# Fitting a minibinder to an Actinopolyspora zinc finger

The target, a zinc-finger protein from Actinopolyspora, or possibly one domain of it: MTATQTYHYWLPVPDRTGYRWTRHAFRGNRWDGRTAEISVCNIQCAMAQPSELDWFQAPICQECTDILLDEQTP

The starting design, an 84-residue minibinder: MSRRERLKERARELAREALEERIGREAAERYHFKADFVSEKKGFAYLSVEIARRPGAPYSPSDPVEGEVMLFRVVGDDAELVLQ

Here is the predicted structure of the unmutated complex.
Amino acid sequence: MTATQTYHYWLPVPDRTGYRWTRHAFRGNRWDGRTAEISVCNIQCAMAQPSELDWFQAPICQECTDILLDEQTP
Amino acid sequence: MSRRERLKERARELAREALEERIGREAAERYHFKADFVSEKKGFAYLSVEIARRPGAPYSPSDPVEGEVMLFRVVGDDAELVLQ
């Protein structure tokens, strides 16, 4: 069974308040260390190296998920 | 075990199998799989499986596997991989 391949990656990023980190999806291959990018859900995100805890605790962004799923299932 | 827990376990199993196919069983043993329900669309429920290195070496920006998310659609009492 093969899922549809799209070029995207996930990265925990802080929200505008700085208190919550959410794992957003981004177009392209892999995070190259840039400090900002627009997410799949069209939010401008600040980017920084996530801590170990951020990778384990940051919830997945539902809006990014929904958009990617909609692209896969018309 | 509840149906919800069985589906999460099934999704983790499928994610591990997909990873093993890609990088081999020995390499896949370095990772931990975290499953949660994430969305419901058009009458289907969806699960995410997040892949992270086991404790002791928890992250690496150069690791092509760490941080990957696999998305599964619930089908009856089973799940199918729909995006990775």

The site combined hydrophobic target residues, including W10, I60, L68 and L69, with charged ones such as R23, D66 and D70. The binder faced it with four strands.

Every structure and binding effect described here was computed, not measured. At each step a script mutated the template, meaning the best design so far.

## The second strand and the loop beyond it

In step 1, the predicted verdict on A18→R/E50→L/E66→P was greatly improved binding. On the binder's second strand, E50 had formed a salt bridge with target R23 and rested against I60. Leucine lay against target R23 and F56 instead. In the loop, P66 reached target R30, where glutamate had held no lasting contact, while binder position 18 stayed off the interface.

Nonpolar packing may have been worth more than the salt bridge, though no mutation was tested alone. This design became the template.

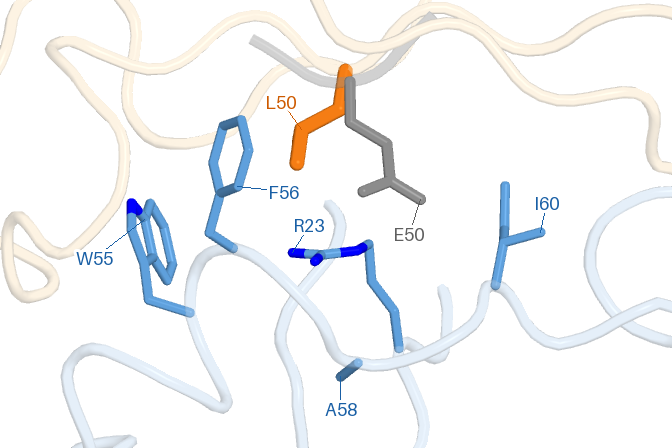
Binder mutation E50→L beside target R23, F56 and I60, with the old side chain gray, the new one orange and the target's residues blue. Here and below, any dashes link polar atoms that lie close in one sampled model; some don't hold up in repeat predictions, and the text doesn't count them.

After F44→Y/A45→P in step 2, modelled binding was better than the template's. Neither second-strand position made steady contact with the target before or after. Elsewhere, binder V38 settled against target T65 and binder V69 against I60, while the loop lost some contacts. The benefit was presumably indirect, perhaps a small change in the strand's shape. Both mutations were carried forward.

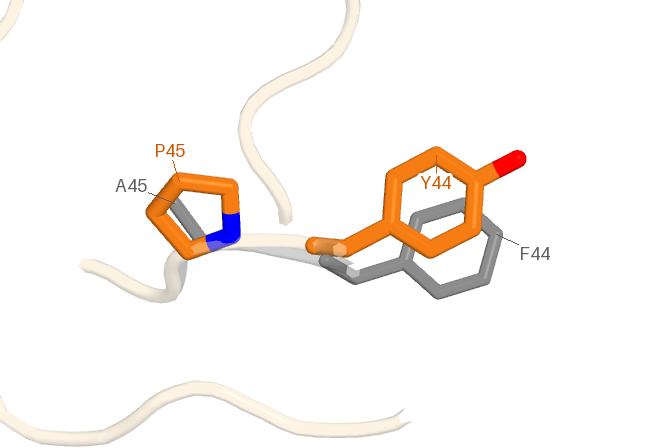
Binder mutations F44→Y/A45→P, with no target residue near enough to draw.

Summed up in a word, the prediction for Y59→P/P66→E in step 3 was worse. The binder's Y59 had leaned on target W31 and hydrogen-bonded through its backbone to Q49. Proline, which has neither an aromatic ring nor a backbone NH, kept none of this. Binder position 66 traded target R30 for packing and a hydrogen bond with W55, apparently too little compensation. The template stayed as it was.

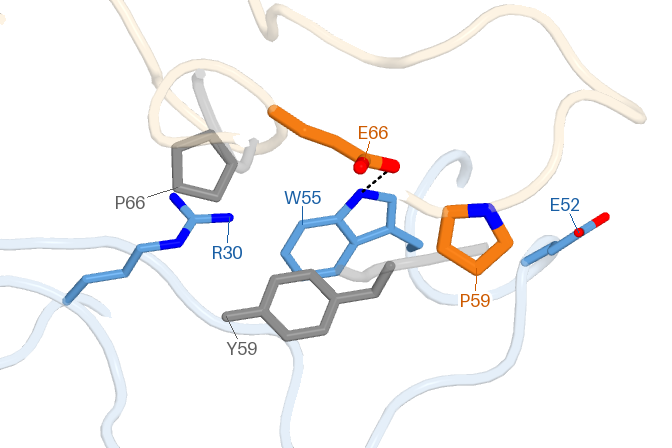
Y59→P/P66→E near target R30, E52 and W55, with the old binder laid onto the new pose.

## Across the sheet and its adjoining loop

Step 4 set P55→L/V69→L against the template, and predicted binding was far weaker. Binder position 55 had no stable contact either way. On the third strand, the binder's new L69 met target W10 and I60 just as valine had, though binder V38 lost target T65. These contacts hardly explain so large a drop. Valine's compact shape and preference for strands may have mattered, as may proline's stiffening of the loop.

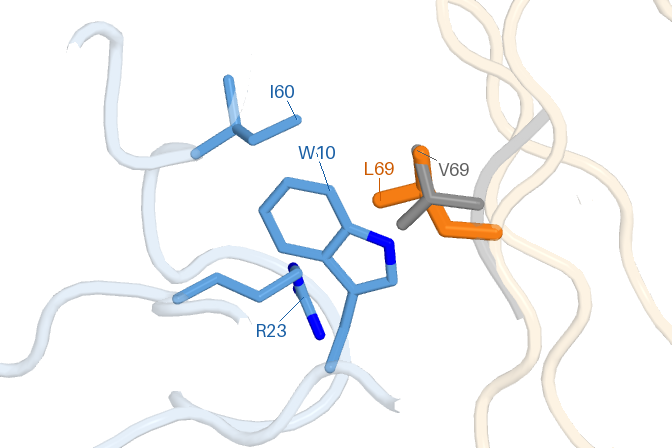
Binder mutation V69→L beside target W10, R23 and I60.

Bearing Y59→P/S62→D in step 5, the binder was expected to hold the target less strongly. P59 found target W55 but gave up the tyrosine's contacts with W31 and Q49. Binder S62 had grazed target R30, whereas aspartate made no steady contact, and the neighboring D63 lost its backbone hydrogen bond to R30. Adding a negative charge near an arginine had produced no salt bridge, and neither mutation was kept.

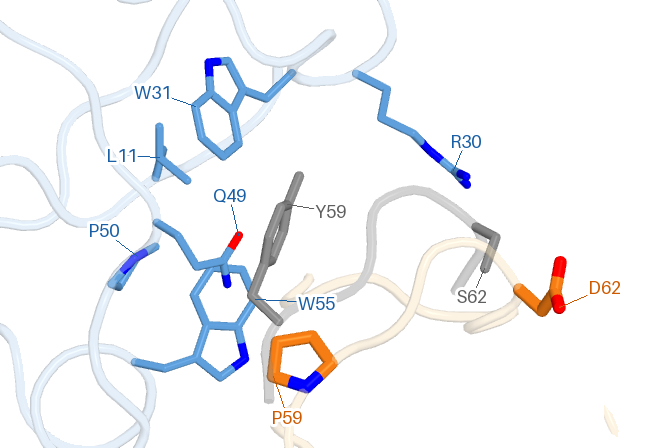
Binder mutations Y59→P/S62→D among target R30, W31, Q49 and W55.

The computed verdict on K41→Y/V69→F in step 6 was sharply reduced binding. In the template, binder K41 lay against target L69 and paired with D70, while binder V69 sat on target W10 and I60. The mutant could not be placed reliably, so its contacts are unknown. Tyrosine removed a positive charge and phenylalanine added bulk, and either might have upset the fit.

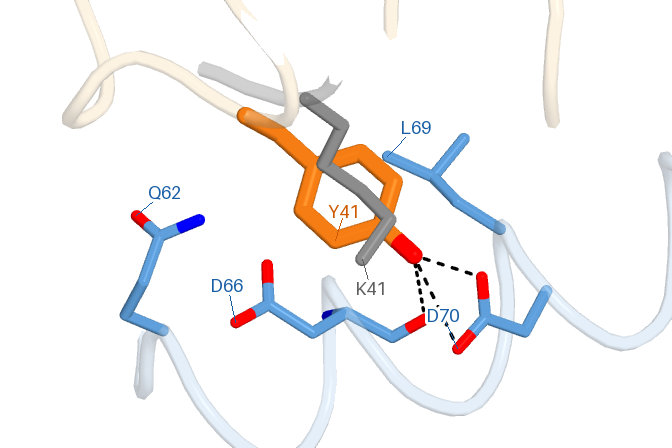
Binder mutation K41→Y near target Q62, D66, L69 and D70.

Predicted binding after Y46→W/V82→M in step 7 fell far below the template's. Tryptophan kept the tyrosine's contact with target L69. On the fourth strand, valine had brushed target L69 and Q72, and methionine brushed only Q72. Binder S39 also lost its hydrogen bond to target D66, and binder K41 left target L69. The larger side chains may have disturbed their neighbors without adding a grip of their own.

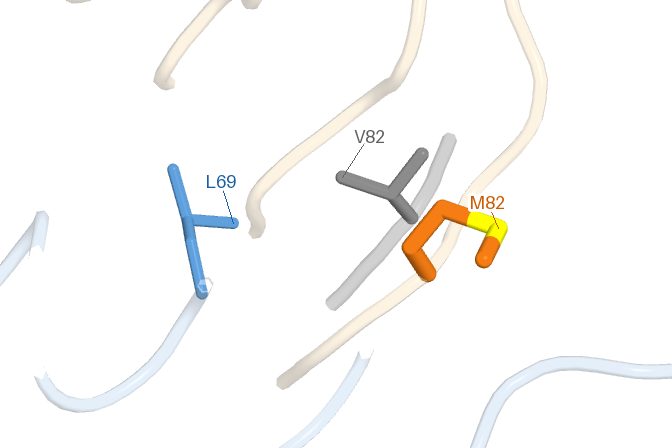
Binder mutation V82→M beside target L69.

Put briefly, the prediction for Y59→I/G67→V in step 8 was much worse. Isoleucine lost the tyrosine's hold on target W31 and Q49. Valine pressed against target W55, which glycine had only skimmed, but binder D63 and P66 both let go of target R30, and binder V69 left I60. Glycine allows backbone shapes that valine resists, so the adjoining loop may have been strained. The step 2 design remained the template.

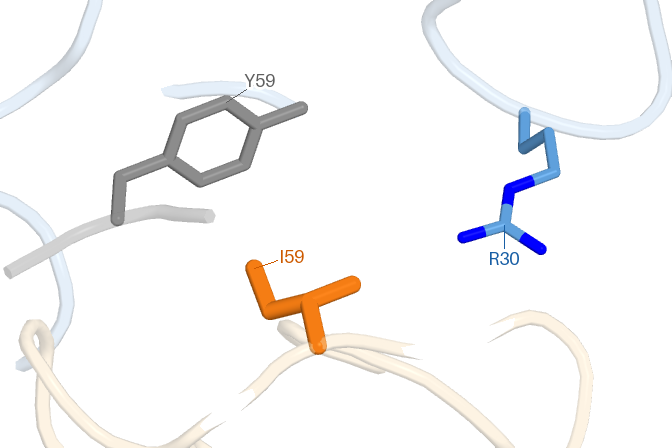
Y59→I near target R30, with the old binder laid onto the new pose.

## The surfaces around target R23 and Q72

In step 9, L50→V/V82→Y came out stronger than the template in modelled binding. Where binder V82 had only brushed target L69 and Q72, tyrosine packed against both and hydrogen-bonded to the backbone of Q72. The smaller V50 kept target R23 but lost F56, and binder K34 gained Q57. The tyrosine's reach and hydroxyl offer a plausible explanation, although the two mutations were not separated. Both entered the template.

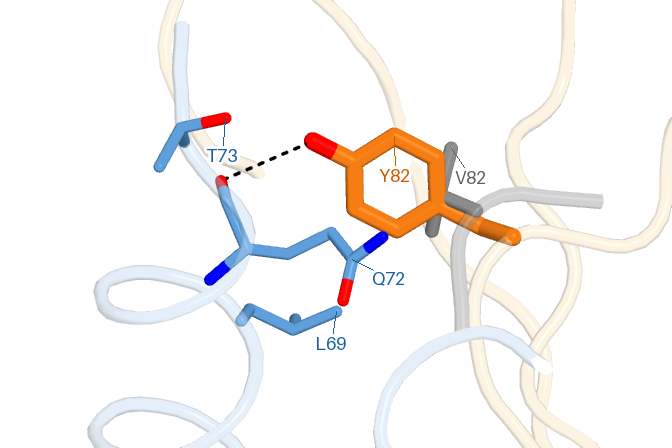
Binder mutation V82→Y beside target L69, Q72 and T73.

Carrying V50→R/P66→L in step 10, the binder was predicted to bind far less strongly. R50 hydrogen-bonded to the target backbone at F56, Q57 and A58 and lay against R23 and I60, but it also brought a positive charge close to R23. Repulsion and the cost of burying that charge probably outweighed the new bonds. Leucine touched target W55, as P66 did in this template, but lacked proline's rigidity. Both were discarded.

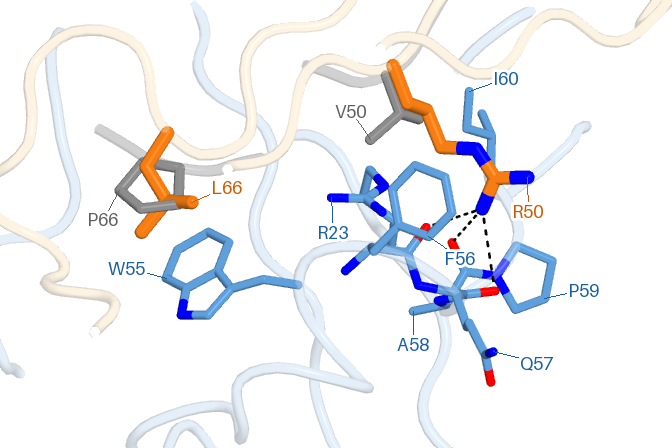
Binder mutations V50→R/P66→L among target R23, W55, F56, Q57, A58 and I60.

For F33→D/V38→N/Y82→H in step 11, the predicted verdict was greatly reduced binding. Histidine stayed against target Q72 but lost the hydrogen bond and the contact with L69. Binder V38 had rested on target I60, whereas asparagine merely grazed Q62. Binder position 33 skimmed target F56 either way, and S39 lost its bond to target D66. These more polar residues seemed to cost useful packing and may also have unsettled the sheet.

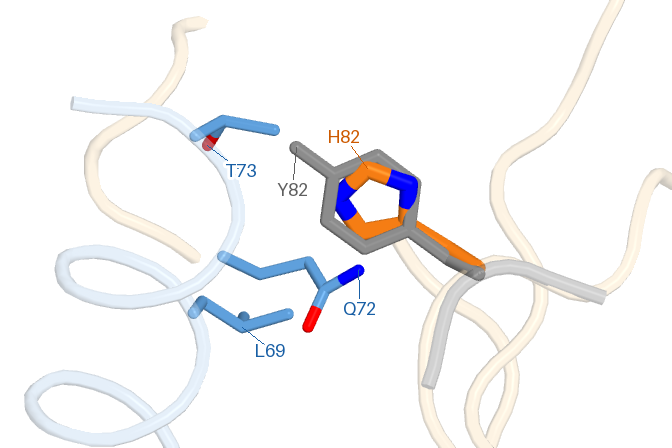
Binder mutation Y82→H beside target L69, Q72 and T73.

## The first strand, the loop and the fourth strand

Computed binding after K41→R/P55→N in step 12 was about on par with the template's. Arginine preserved the lysine's contact with target L69 and its salt bridge to D70, and added a bridge to D66. The backbone of binder N55 hydrogen-bonded to target E52, which proline had touched only lightly. The extra polar contacts brought no clear gain, perhaps because water competes for such groups, and the template was retained.

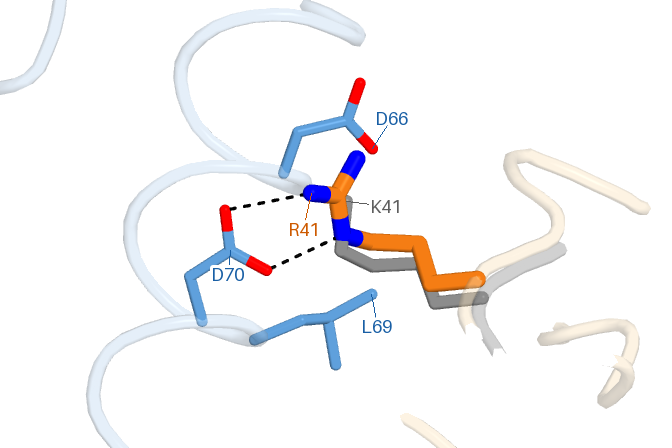
Binder mutation K41→R beside target D66, L69 and D70.

In short, K34→R/L83→N in step 13 was predicted to be far worse. Arginine kept the lysine's contacts with target F56 and Q57 and bonded to the backbone of F56 and A58, yet it put positive charge near target R23, as R50 had. Asparagine abandoned the leucine's place against target H8 and L68 to pack and hydrogen-bond with Q72. Repulsion, lost hydrophobic packing or both could account for the drop.

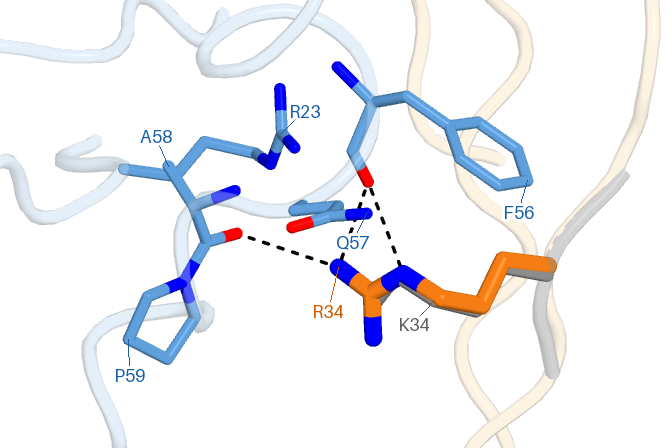
Binder mutation K34→R near target R23, F56, Q57 and A58.

Against the template, G56→V/P66→K in step 14 gave weaker predicted binding. Valine lost the glycine's faint contact with target E52, while lysine lay on W55 as proline had. Binder A52 slipped off target W55 and K34 off Q57, although other contacts formed. Since glycine and proline both shape loops, the cost may have come from the backbone.

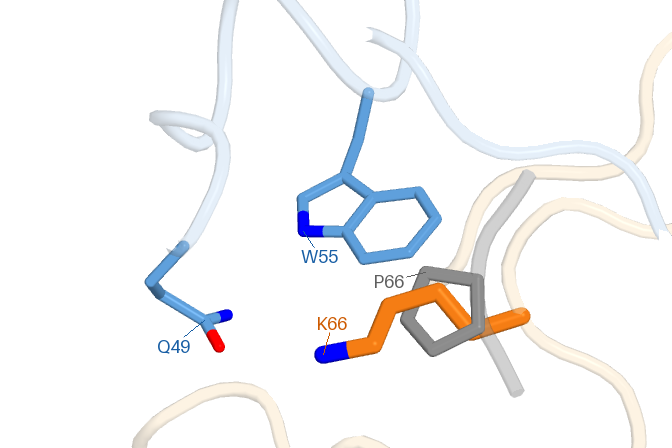
Binder mutation P66→K near target Q49 and W55.

With F33→S/Y82→F/L83→Y in step 15, the binder was expected to bind less tightly. F82 still packed against target L69 and Q72, but the hydrogen bond disappeared along with the hydroxyl. Y83 covered target H8 and L68, as leucine had, and reached Q72 too. Serine only grazed target F56, like the phenylalanine before it. The missing hydroxyl is one candidate cause, but removing the ring at binder position 33 might also have affected the fold.

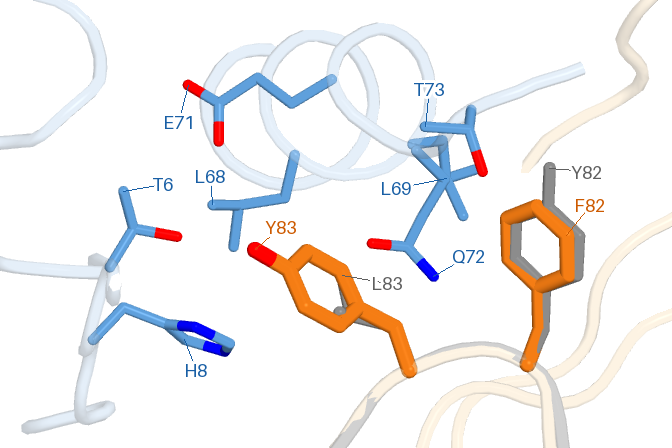
Binder mutations Y82→F/L83→Y among target H8, L68, L69 and Q72.

The modelled verdict on K34→E/S62→N/Y82→I in step 16 was severely reduced binding. E34 kept target Q57 but lost F56, I82 kept target L69 but lost Q72, and binder position 62 remained out of steady contact. The whole binder shifted, gaining contacts around target W55 and F56 while its first strand came away from I60, D66 and L69. That movement made the loss hard to assign to any one mutation.

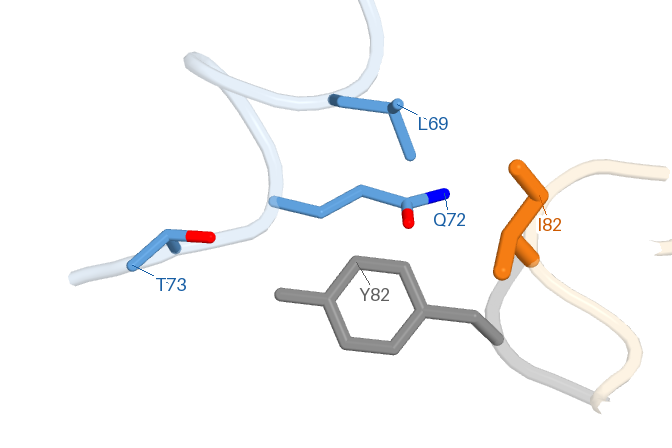
Binder mutation Y82→I beside target L69, Q72 and T73.

## The whole interface

The best design overall came from step 9 and differed from the start by A18→R/F44→Y/A45→P/E50→V/E66→P/V82→Y. It was predicted to bind far better than the starting design, with a confidently modelled interface.

Its sequence: MSRRERLKERARELARERLEERIGREAAERYHFKADFVSEKKGYPYLSVVIARRPGAPYSPSDPVPGEVMLFRVVGDDAELYLQ

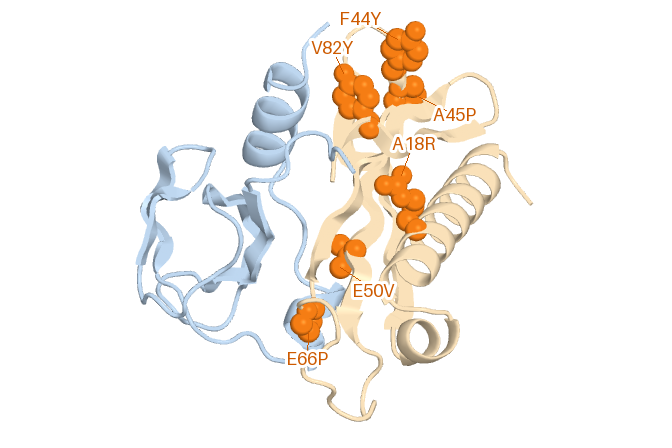
The final complex, with the target pale blue, the binder pale orange and the side chains that differ from the start as orange spheres.

The predictions favored a sheet with a compact, nonpolar center, though mutations always came in groups, so each preference is an inference. Binder V50 lay on target R23, V69 on W10, V38 on I60, L71 on T65, and A52 on W55 and F56. Around them, binder H32 and K34 covered target F56, Y46 met target L69, and L83 fitted against target H8 and L68.

Polar groups suited particular spots. Tyrosine was favored at binder position 82, where it combined packing with a hydrogen bond to the backbone of target Q72. The target's acidic D66 and D70 were met by binder S39 and a positive residue at 41, with lysine and arginine looking comparable. In the binder's loop, the better designs kept Y59 and P66.

The predictions argued against arginine at binder positions 34 or 50, close to target R23, against larger side chains at 46, 67 or 69, and against trading the nonpolar V38 or L83 for a polar residue.